# A Minibinder for an Actinocatenispora Acetyltransferase Domain Protein

The surface covered by this binder comprised a helical stretch, its neighbouring loops and a patch of strands, and it mixed nonpolar side chains with many arginines. It belonged to an N-acetyltransferase domain-containing protein from Actinocatenispora, of which the sequence may represent one domain.

Target: MSDRLRLDEVVATDADRLYAALTDPAMSDETRSPFRSLAGTTLWVGHRVDDRDSHGLCSYLLRDRDTGELVGVCGVRLGQAAAEPELGYRIAARYRRRGLATEAAAAVVDECRNAGLRRVWASIRPDNIASRRVVEQLGMRLAATDQDNSGPLHRYTVEL

Starting design, a helical minibinder of 91 residues: MSEEERRRRRLRARLEILRARLRAALERDGDGSPVARRLFREIEFLIDAPPEDEEDYLFLIRVIEIMLEHLSRGLDPDRFYDAIYREDEFD

Predicted structure:
Amino acid sequence: MSDRLRLDEVVATDADRLYAALTDPAMSDETRSPFRSLAGTTLWVGHRVDDRDSHGLCSYLLRDRDTGELVGVCGVRLGQAAAEPELGYRIAARYRRRGLATEAAAAVVDECRNAGLRRVWASIRPDNIASRRVVEQLGMRLAATDQDNSGPLHRYTVEL
Amino acid sequence: MSEEERRRRRLRARLEILRARLRAALERDGDGSPVARRLFREIEFLIDAPPEDEEDYLFLIRVIEIMLEHLSRGLDPDRFYDAIYREDEFD
Repeated sequence: MSDRLRLDEVVATDADRLYAALTDPAMSDETRSPFRSLAGTTLWVGHRVDDRDSHGLCSYLLRDRDTGELVGVCGVRLGQAAAEPELGYRIAARYRRRGLATEAAAAVVDECRNAGLRRVWASIRPDNIASRRVVEQLGMRLAATDQDNSGPLHRYTVEL
Repeated sequence: MSEEERRRRRLRARLEILRARLRAALERDGDGSPVARRLFREIEFLIDAPPEDEEDYLFLIRVIEIMLEHLSRGLDPDRFYDAIYREDEFD
């Protein structure tokens, strides 16, 4: 449950509206964001619908309760290495820095707890200060480190 | 013909080469992966739709390059979505 946001399950027909809301002209070419293109957004939506249908793991459109405007997405996917839920979110640029990522992620983590899941993971680059604050506010702790072609990756977790 | 249209034709040709390389690589290394099968099928659908914007071509090229690199390192095809989305799920 979220005070400022309504969470609506992502469905196959959401690709165009997600692309319109989440694409950001200032995105670096170095990002691998699916929301950089309609094809990428379409692929992302298909993946999230499949996770729901196959594993019961949901991702949500985030809508402002007052205006109905699409603010972003938040949810869990099946984490491939641990086979456990992995948290992710994306807030549209104009809505960032208002605590909405934390509010959405807290609602999703509470849903996972109420469903009886044992824990939730998040993978965050060390220099992503904003997302480190989000997971720390959720009570997640650093549990592992990893390395890939883009540098270090820190894995956070919380027991539910 | 506009410069943008000429660029799209070049990107289309590159994408087709990459599609063929990925198909061959998956036949060798991804045959038993439901994730790889579904993802490749979705990629082929998007290629054949076809894309009209340069960003769509660039995205599909990059995804295929990530998948090919993933396979070349002997990594598990069931982890393709981790490789594709790791950096983009947090902002």

All structures and binding outcomes were computed, and none was measured. Each variant was made from the working design, the best up to that point, and compared with it. Replacements always refer to the binder and came in pairs, so their individual effects could only be inferred.

## R38M/Y81D

The predicted verdict on R38M/Y81D was greatly reduced binding, and the starting design stayed in place. Binder R38, in helix 2, had formed a salt bridge with target D50, while binder Y81, in helix 4, had rested against target H47. Methionine lacks the charge and aspartate the ring, so either loss might have mattered. The variant could not be placed reliably on the target.

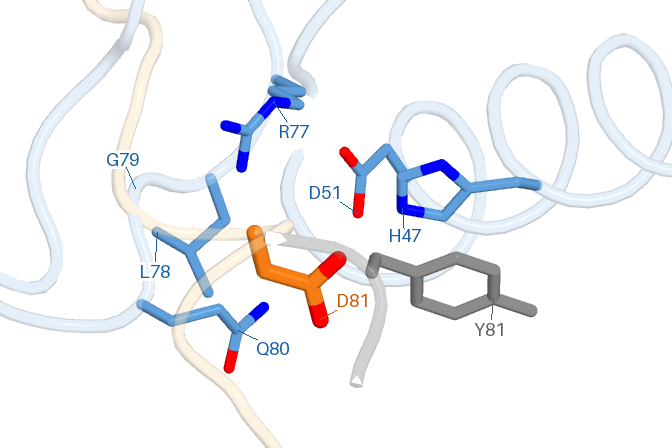
Y81D near target H47, R77 and Q80, with the variant laid onto the earlier pose and, as in all close-ups, the old side chain gray, the new one orange and target residues blue. The close-ups each come from a single predicted structure, whose polar contacts are dashed; the text follows the consensus of the predictions, so the two can differ.

## L39Y/R62I

Put simply, L39Y/R62I was predicted to make the binder stick less tightly, and it was dropped. Binder L39 (helix 2) had leaned on target L43, and binder R62 (helix 3) had hydrogen-bonded to the backbone of target D29. Tyrosine needs more room than leucine, and isoleucine cannot donate that bond, but the modelled pose was too uncertain to confirm either explanation.

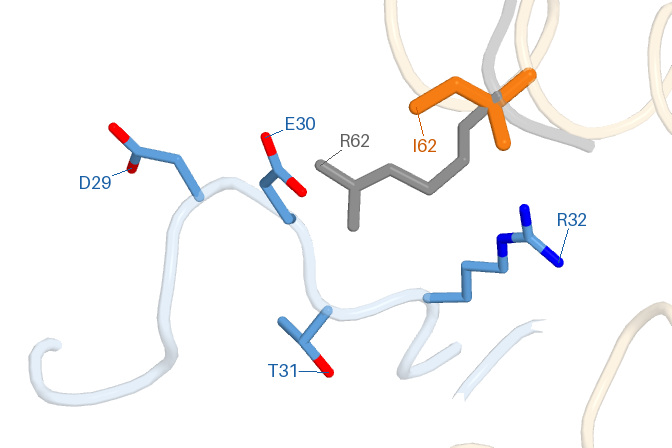
R62I beside target D29, E30, T31 and R32.

## L39Q/L60F

In summary, L39Q/L60F was a large predicted setback and was not kept. Glutamine put a polar group where binder L39 had met the nonpolar target L43. Phenylalanine enlarged binder L60, in helix 3, which had only grazed target A39. No dependable pose emerged to show how either fitted.

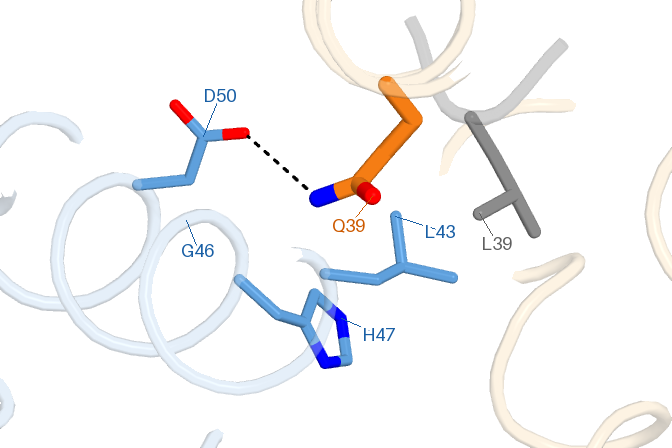
L39Q beside target L43, G46, H47 and D50.

## E42H/Y85L

With E42H/Y85L introduced, predicted affinity rose, and the variant became the working design. Binder E42 (helix 2) had touched target L43. Histidine kept that contact, reached target G46 and hydrogen-bonded to target D50, plausibly a better partner for that acid than another acid. In helix 4, binder L85 retained the tyrosine's contacts with target W44 and H47 but traded target P34 for L43, a good nonpolar match. The gain came even though binder R38 lost its salt bridge to target D50.

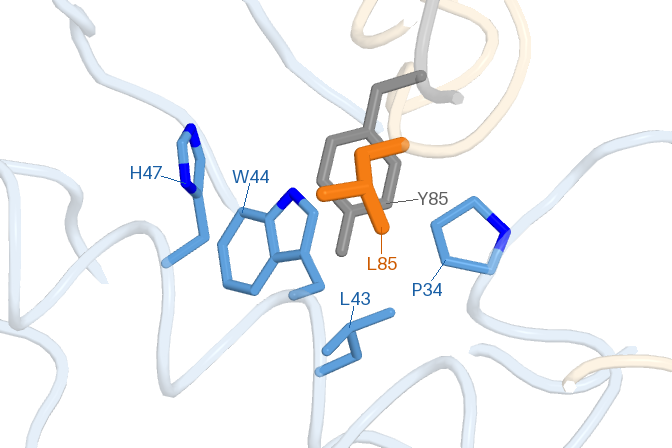
Y85L among target P34, L43, W44 and H47.

## V35T/F45A

With V35T/F45A, the binder was predicted to grip better, and both helix 2 replacements were carried forward. Binder position 35 only brushed target H47 before and after, and position 45 made no lasting target contact in either form. Elsewhere, binder R86 gained packing against target L153, and binder E69 lost a hydrogen bond to target N149. These contacts did not explain the gain.

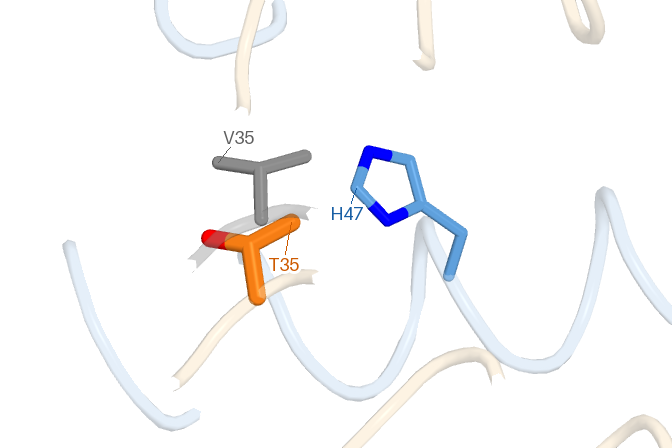
V35T beside target H47.

## D56N/R86Q

Variant D56N/R86Q behaved in the predictions as a severely compromised binder and was discarded. In helix 3, binder N56 preserved the aspartate's hydrogen bonding to the backbone of target L38 and A39. In the tail after helix 4, binder R86 had packed against target L153 and bonded to the backbone of target S123, despite lying near target R77 and R125. The shorter glutamine made only glancing contacts, suggesting that arginine's reach outweighed the repulsion. Binder L85 also lost touch with target W44.

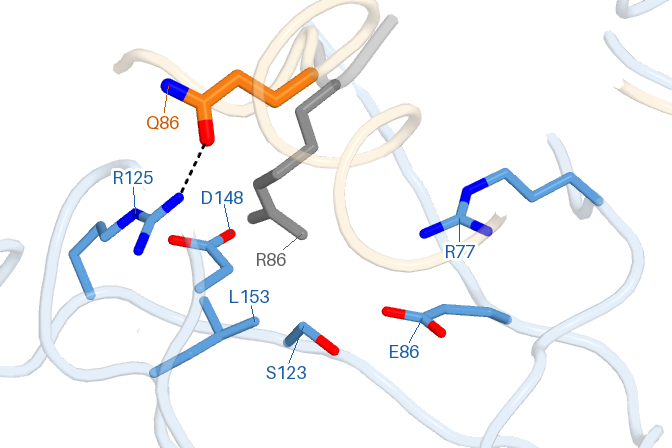
R86Q among target R77, E86, S123, R125 and L153.

## D56L/E87V

The computed verdict on D56L/E87V was sharply reduced binding, and it was rejected. Binder E87, in the tail, had lain against target F35, W44, G88 and Y89, hydrogen-bonding to W44 and forming a salt bridge with target R48. Valine offers neither its reach nor its charge, and a leucine side chain at binder position 56 cannot hydrogen-bond to the target backbone. No reliable pose was found.

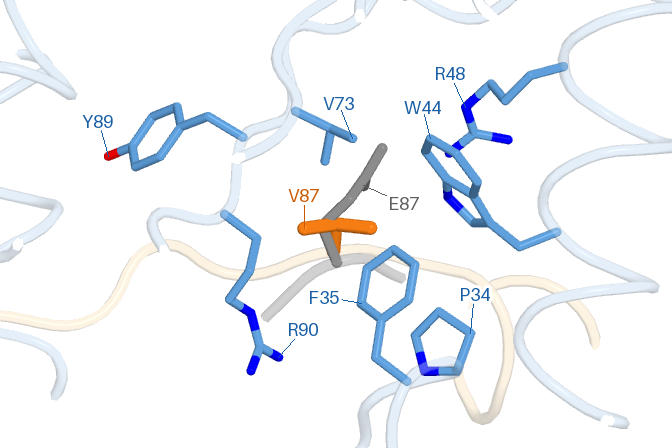
E87V among target F35, W44, R48, Y89 and R90.

## D56N/R79A

D56N/R79A was expected to make the binder stick less tightly and was set aside. Binder N56 again kept its backbone bonding. Binder R79 (helix 4) had only skimmed target Q80, D146 and Q147, and alanine made no steady contact, perhaps forfeiting a loose attraction to D146. Because D56N was shared, the milder decline suggested that R79A cost less than R86Q.

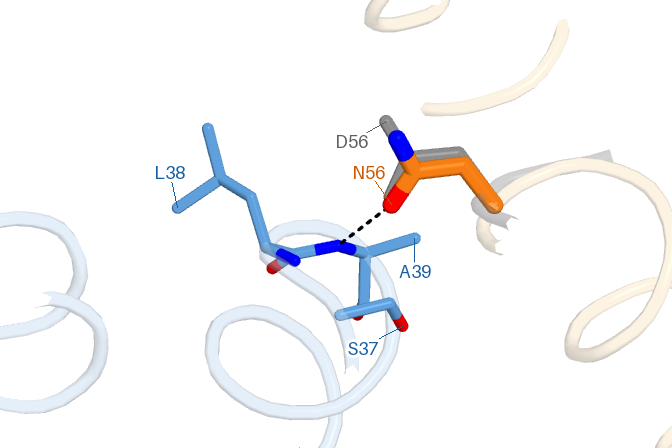
D56N beside target S37, L38 and A39.

## H42Q/F90G

H42Q/F90G amounted to a predicted setback and was not adopted. Glutamine at binder position 42 retained only target L43, giving up the histidine's contact with target G46 and hydrogen bond to target D50. In the tail, glycine removed the ring that binder F90 had laid against target R96. The binder also took a different pose, so the losses may not have been purely local.

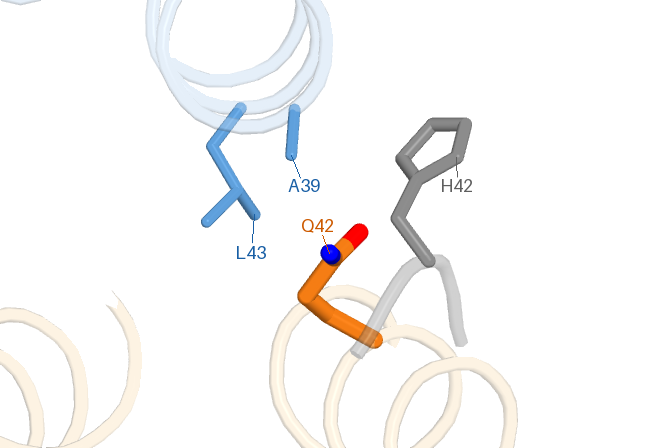
H42Q near target A39 and L43, with the old binder laid onto the new pose.

## L60I/D82V

With L60I/D82V introduced, computed affinity fell, and the working design stood. Binder I60 still packed against target A39, but valine in helix 4 abolished the salt bridge between binder D82 and target R77. That loss was a plausible cause, although it also removed an acid from beside target E86, and packing shifted at several other positions.

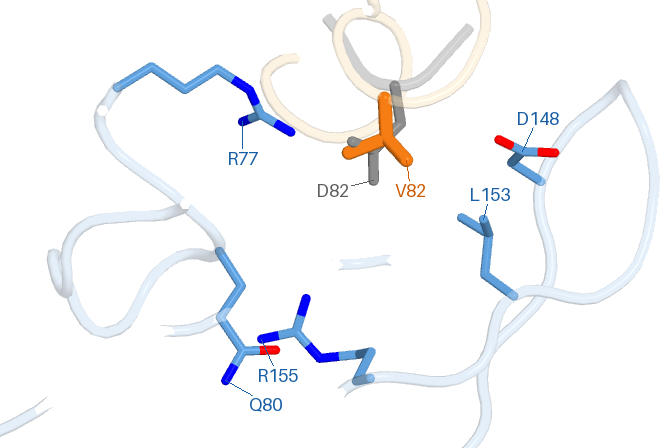
D82V among target R77, Q80, D148, L153 and R155.

## L39K/R79K

With L39K/R79K, the modelled grip was worse, and the pair was dropped. Binder K39 lay against target H47 instead of L43, abandoning a leucine-to-leucine contact. Binder K79 kept the positive charge and settled against target Q80, while binder Y81 lost its packing on target R77. Every replacement of binder L39 had added polarity and accompanied a decline, consistent with a preference for an aliphatic side chain.

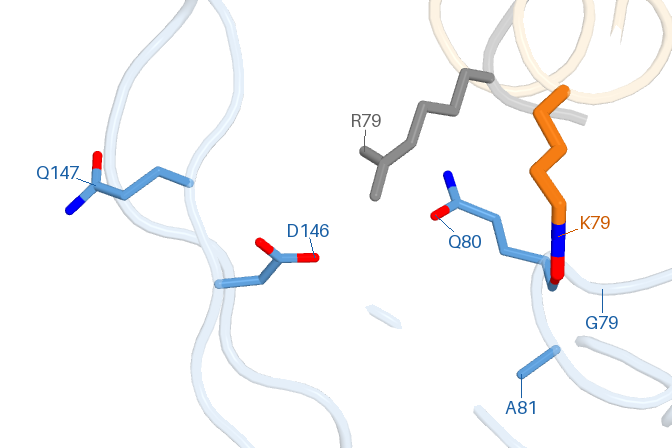
R79K beside target Q80, D146 and Q147.

## D56S/F59H

Variant D56S/F59H was predicted to be an improved binder and became the working design. Binder S56 kept the hydrogen bonding to the backbone of target L38 and A39, so no charge was needed for that contact. Nearby in helix 3, binder F59 had covered target P34, A39, G40 and L43. Histidine stayed on P34 but turned to target R36 and S37, hydrogen-bonding to S37, which suggested that a polar ring suited this loop. Binder L46 gained contact with target L43 as binder H42 lost it, and binder P51 met target L38 and A39.

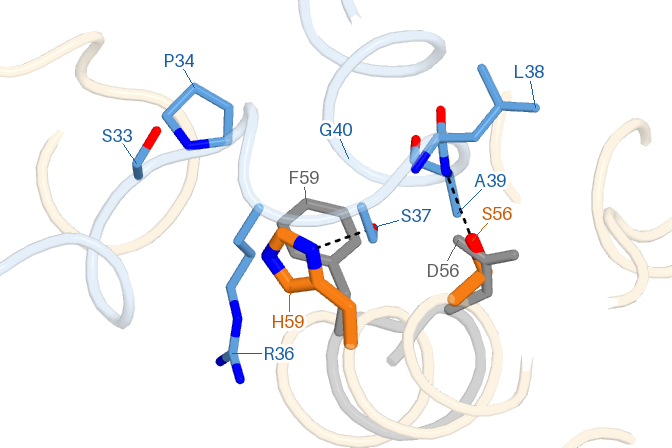
F59H and D56S beside target P34, R36, S37, L38 and A39.

## L60K/D91L

The predicted verdict on L60K/D91L was much weaker binding, and it was discarded. Lysine brought charge to binder L60's nonpolar contact with target A39. The terminal binder residue, D91, had packed against target A101 and hydrogen-bonded to the backbone of target R97, a role poorly suited to leucine. The pose was too uncertain to separate these effects.

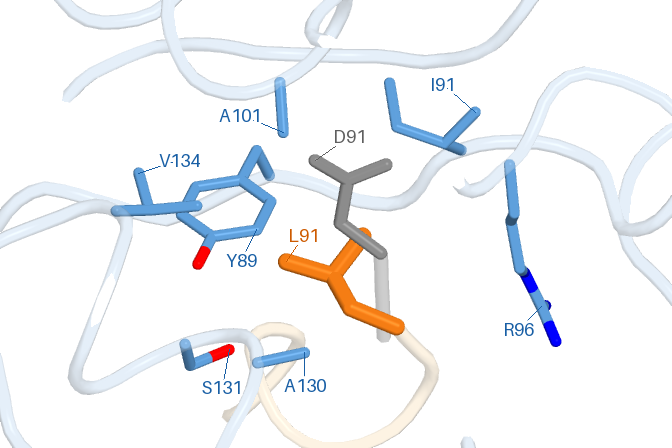
D91L among target I91, R96, A101 and S131.

## E89F/F90L

Put simply, E89F/F90L was predicted to leave the binder sticking about as before, and it was not retained. Binder F89, in the tail, kept the glutamate's contact with target Y89 and its main-chain bonds to target N128 and S131, and added packing against target G88, A122, I124 and S131. Binder L90 stayed on target R90 and R96 but lost target M27, and its main-chain bond moved from target R96 to I91. Gains and losses may have cancelled.

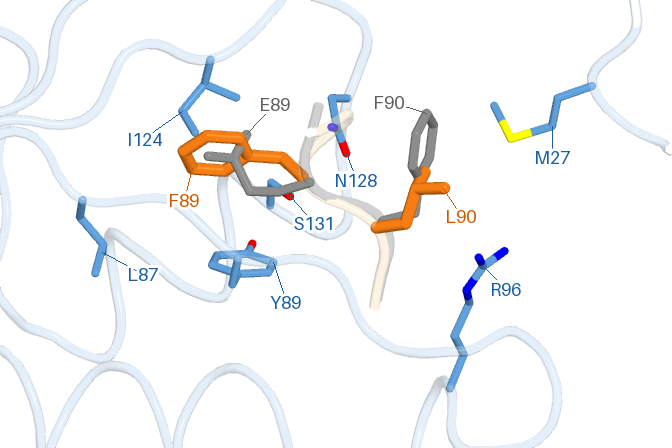
E89F and F90L among target M27, Y89, R96, I124 and S131.

## R38F/R79Q

R38F/R79Q came out as a predicted setback and was rejected. Binder F38 spread across target G46, H47 and D50, but binder H42 lost its hydrogen bond to D50 and binder L39 lost target L43, as though the ring had displaced its neighbours. Binder R79 had by then formed a salt bridge with target D146 and a bond to the backbone of target Q147. Neutral glutamine kept neither.

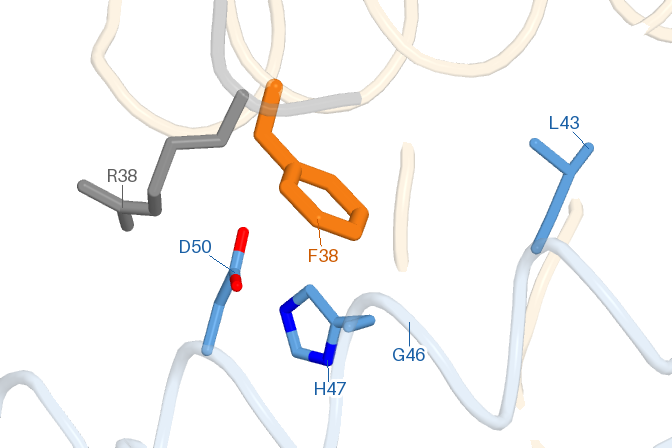
R38F beside target L43, G46, H47 and D50.

## E55Q/S56K

With E55Q/S56K introduced, predicted affinity fell steeply, and the working design was unchanged. Glutamine removed the charge that had paired binder E55 (helix 3) with target R36. Lysine put a long cation where binder S56 had nestled against the target backbone, possibly crowding it. The variant had no convincing pose.

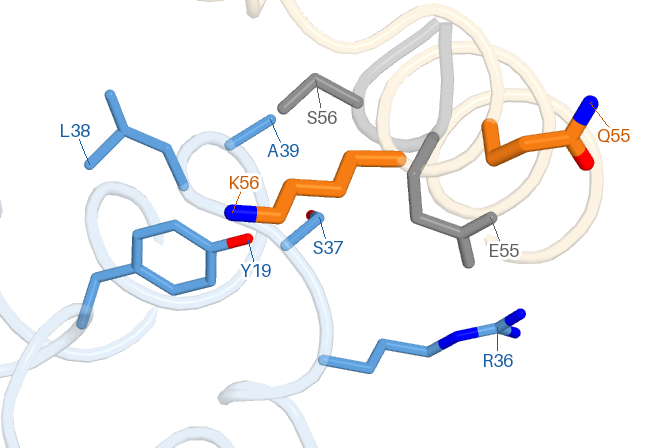
S56K and E55Q near target R36, S37, L38 and A39, with the variant laid onto the earlier pose.

## I84R/L85Q

With I84R/L85Q, the binder was expected to grip far worse, and both helix 4 replacements were dropped. Binder I84 had only grazed target P34, whereas binder L85 had packed against target L43 and H47. Glutamine probably matched that patch poorly, and arginine added positive charge near an arginine-rich surface. The modelled placement was unreliable.

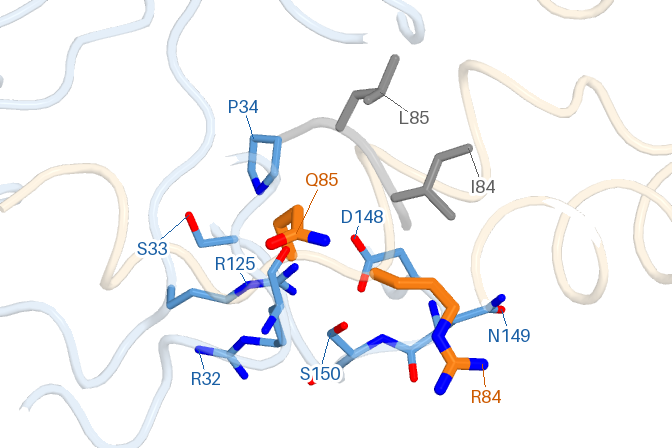
L85Q and I84R near target R32, P34 and R125, with the variant laid onto the earlier pose.

## F90E/D91R

Variant F90E/D91R was computed to be a badly compromised binder and was not kept. Glutamate replaced the ring that binder F90 had set against target M27, R90 and R96. Arginine reversed the charge of binder D91 close to target R96 and R97, where repulsion would be likely. No trustworthy pose was obtained.

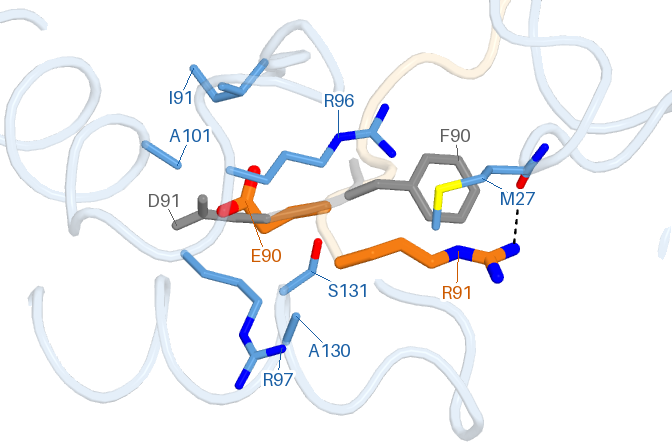
F90E and D91R among target M27, R96, R97 and A101.

## What the target wanted

The best design carried V35T/E42H/F45A/D56S/F59H/Y85L. It was predicted to bind far better than the start, with a confidently modelled interface.

Final design: MSEEERRRRRLRARLEILRARLRAALERDGDGSPTARRLFRHIEALIDAPPEDEESYLHLIRVIEIMLEHLSRGLDPDRFYDAILREDEFD

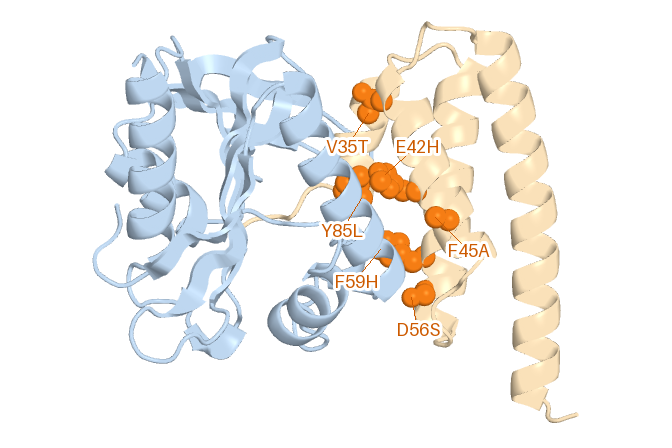
The final complex, with the target pale blue, the binder pale orange and side chains that differ from the start as orange spheres.

The predictions favored aliphatic cover for target A39 and L43, supplied by binder L39, I43, L46, L60, V63 and L85. At the edges of this patch they favored polar rings, with binder H42 bonding to target D50 and binder H59 to target S37. Binder position 56 fared best with a small hydrogen-bonding side chain against the backbone of target L38 and A39.

Beyond that patch, the predictions favored complementary charges. Binder E55, D82, E87 and D88 paired with target R36, R77, R48 and R32, respectively, while binder R79 and R86 paired with target D146 and E86. The tail was best served by a large nonpolar residue at binder position 90 and aspartate at 91, and position 89 tolerated an aromatic ring.

With the caution that no replacement was tested alone, the predictions argued against polar residues at binder positions 39, 60 and 85, bulk at 56, replacing the arginines at 38, 79 and 86, and removing the acids at 55, 82, 87 and 91.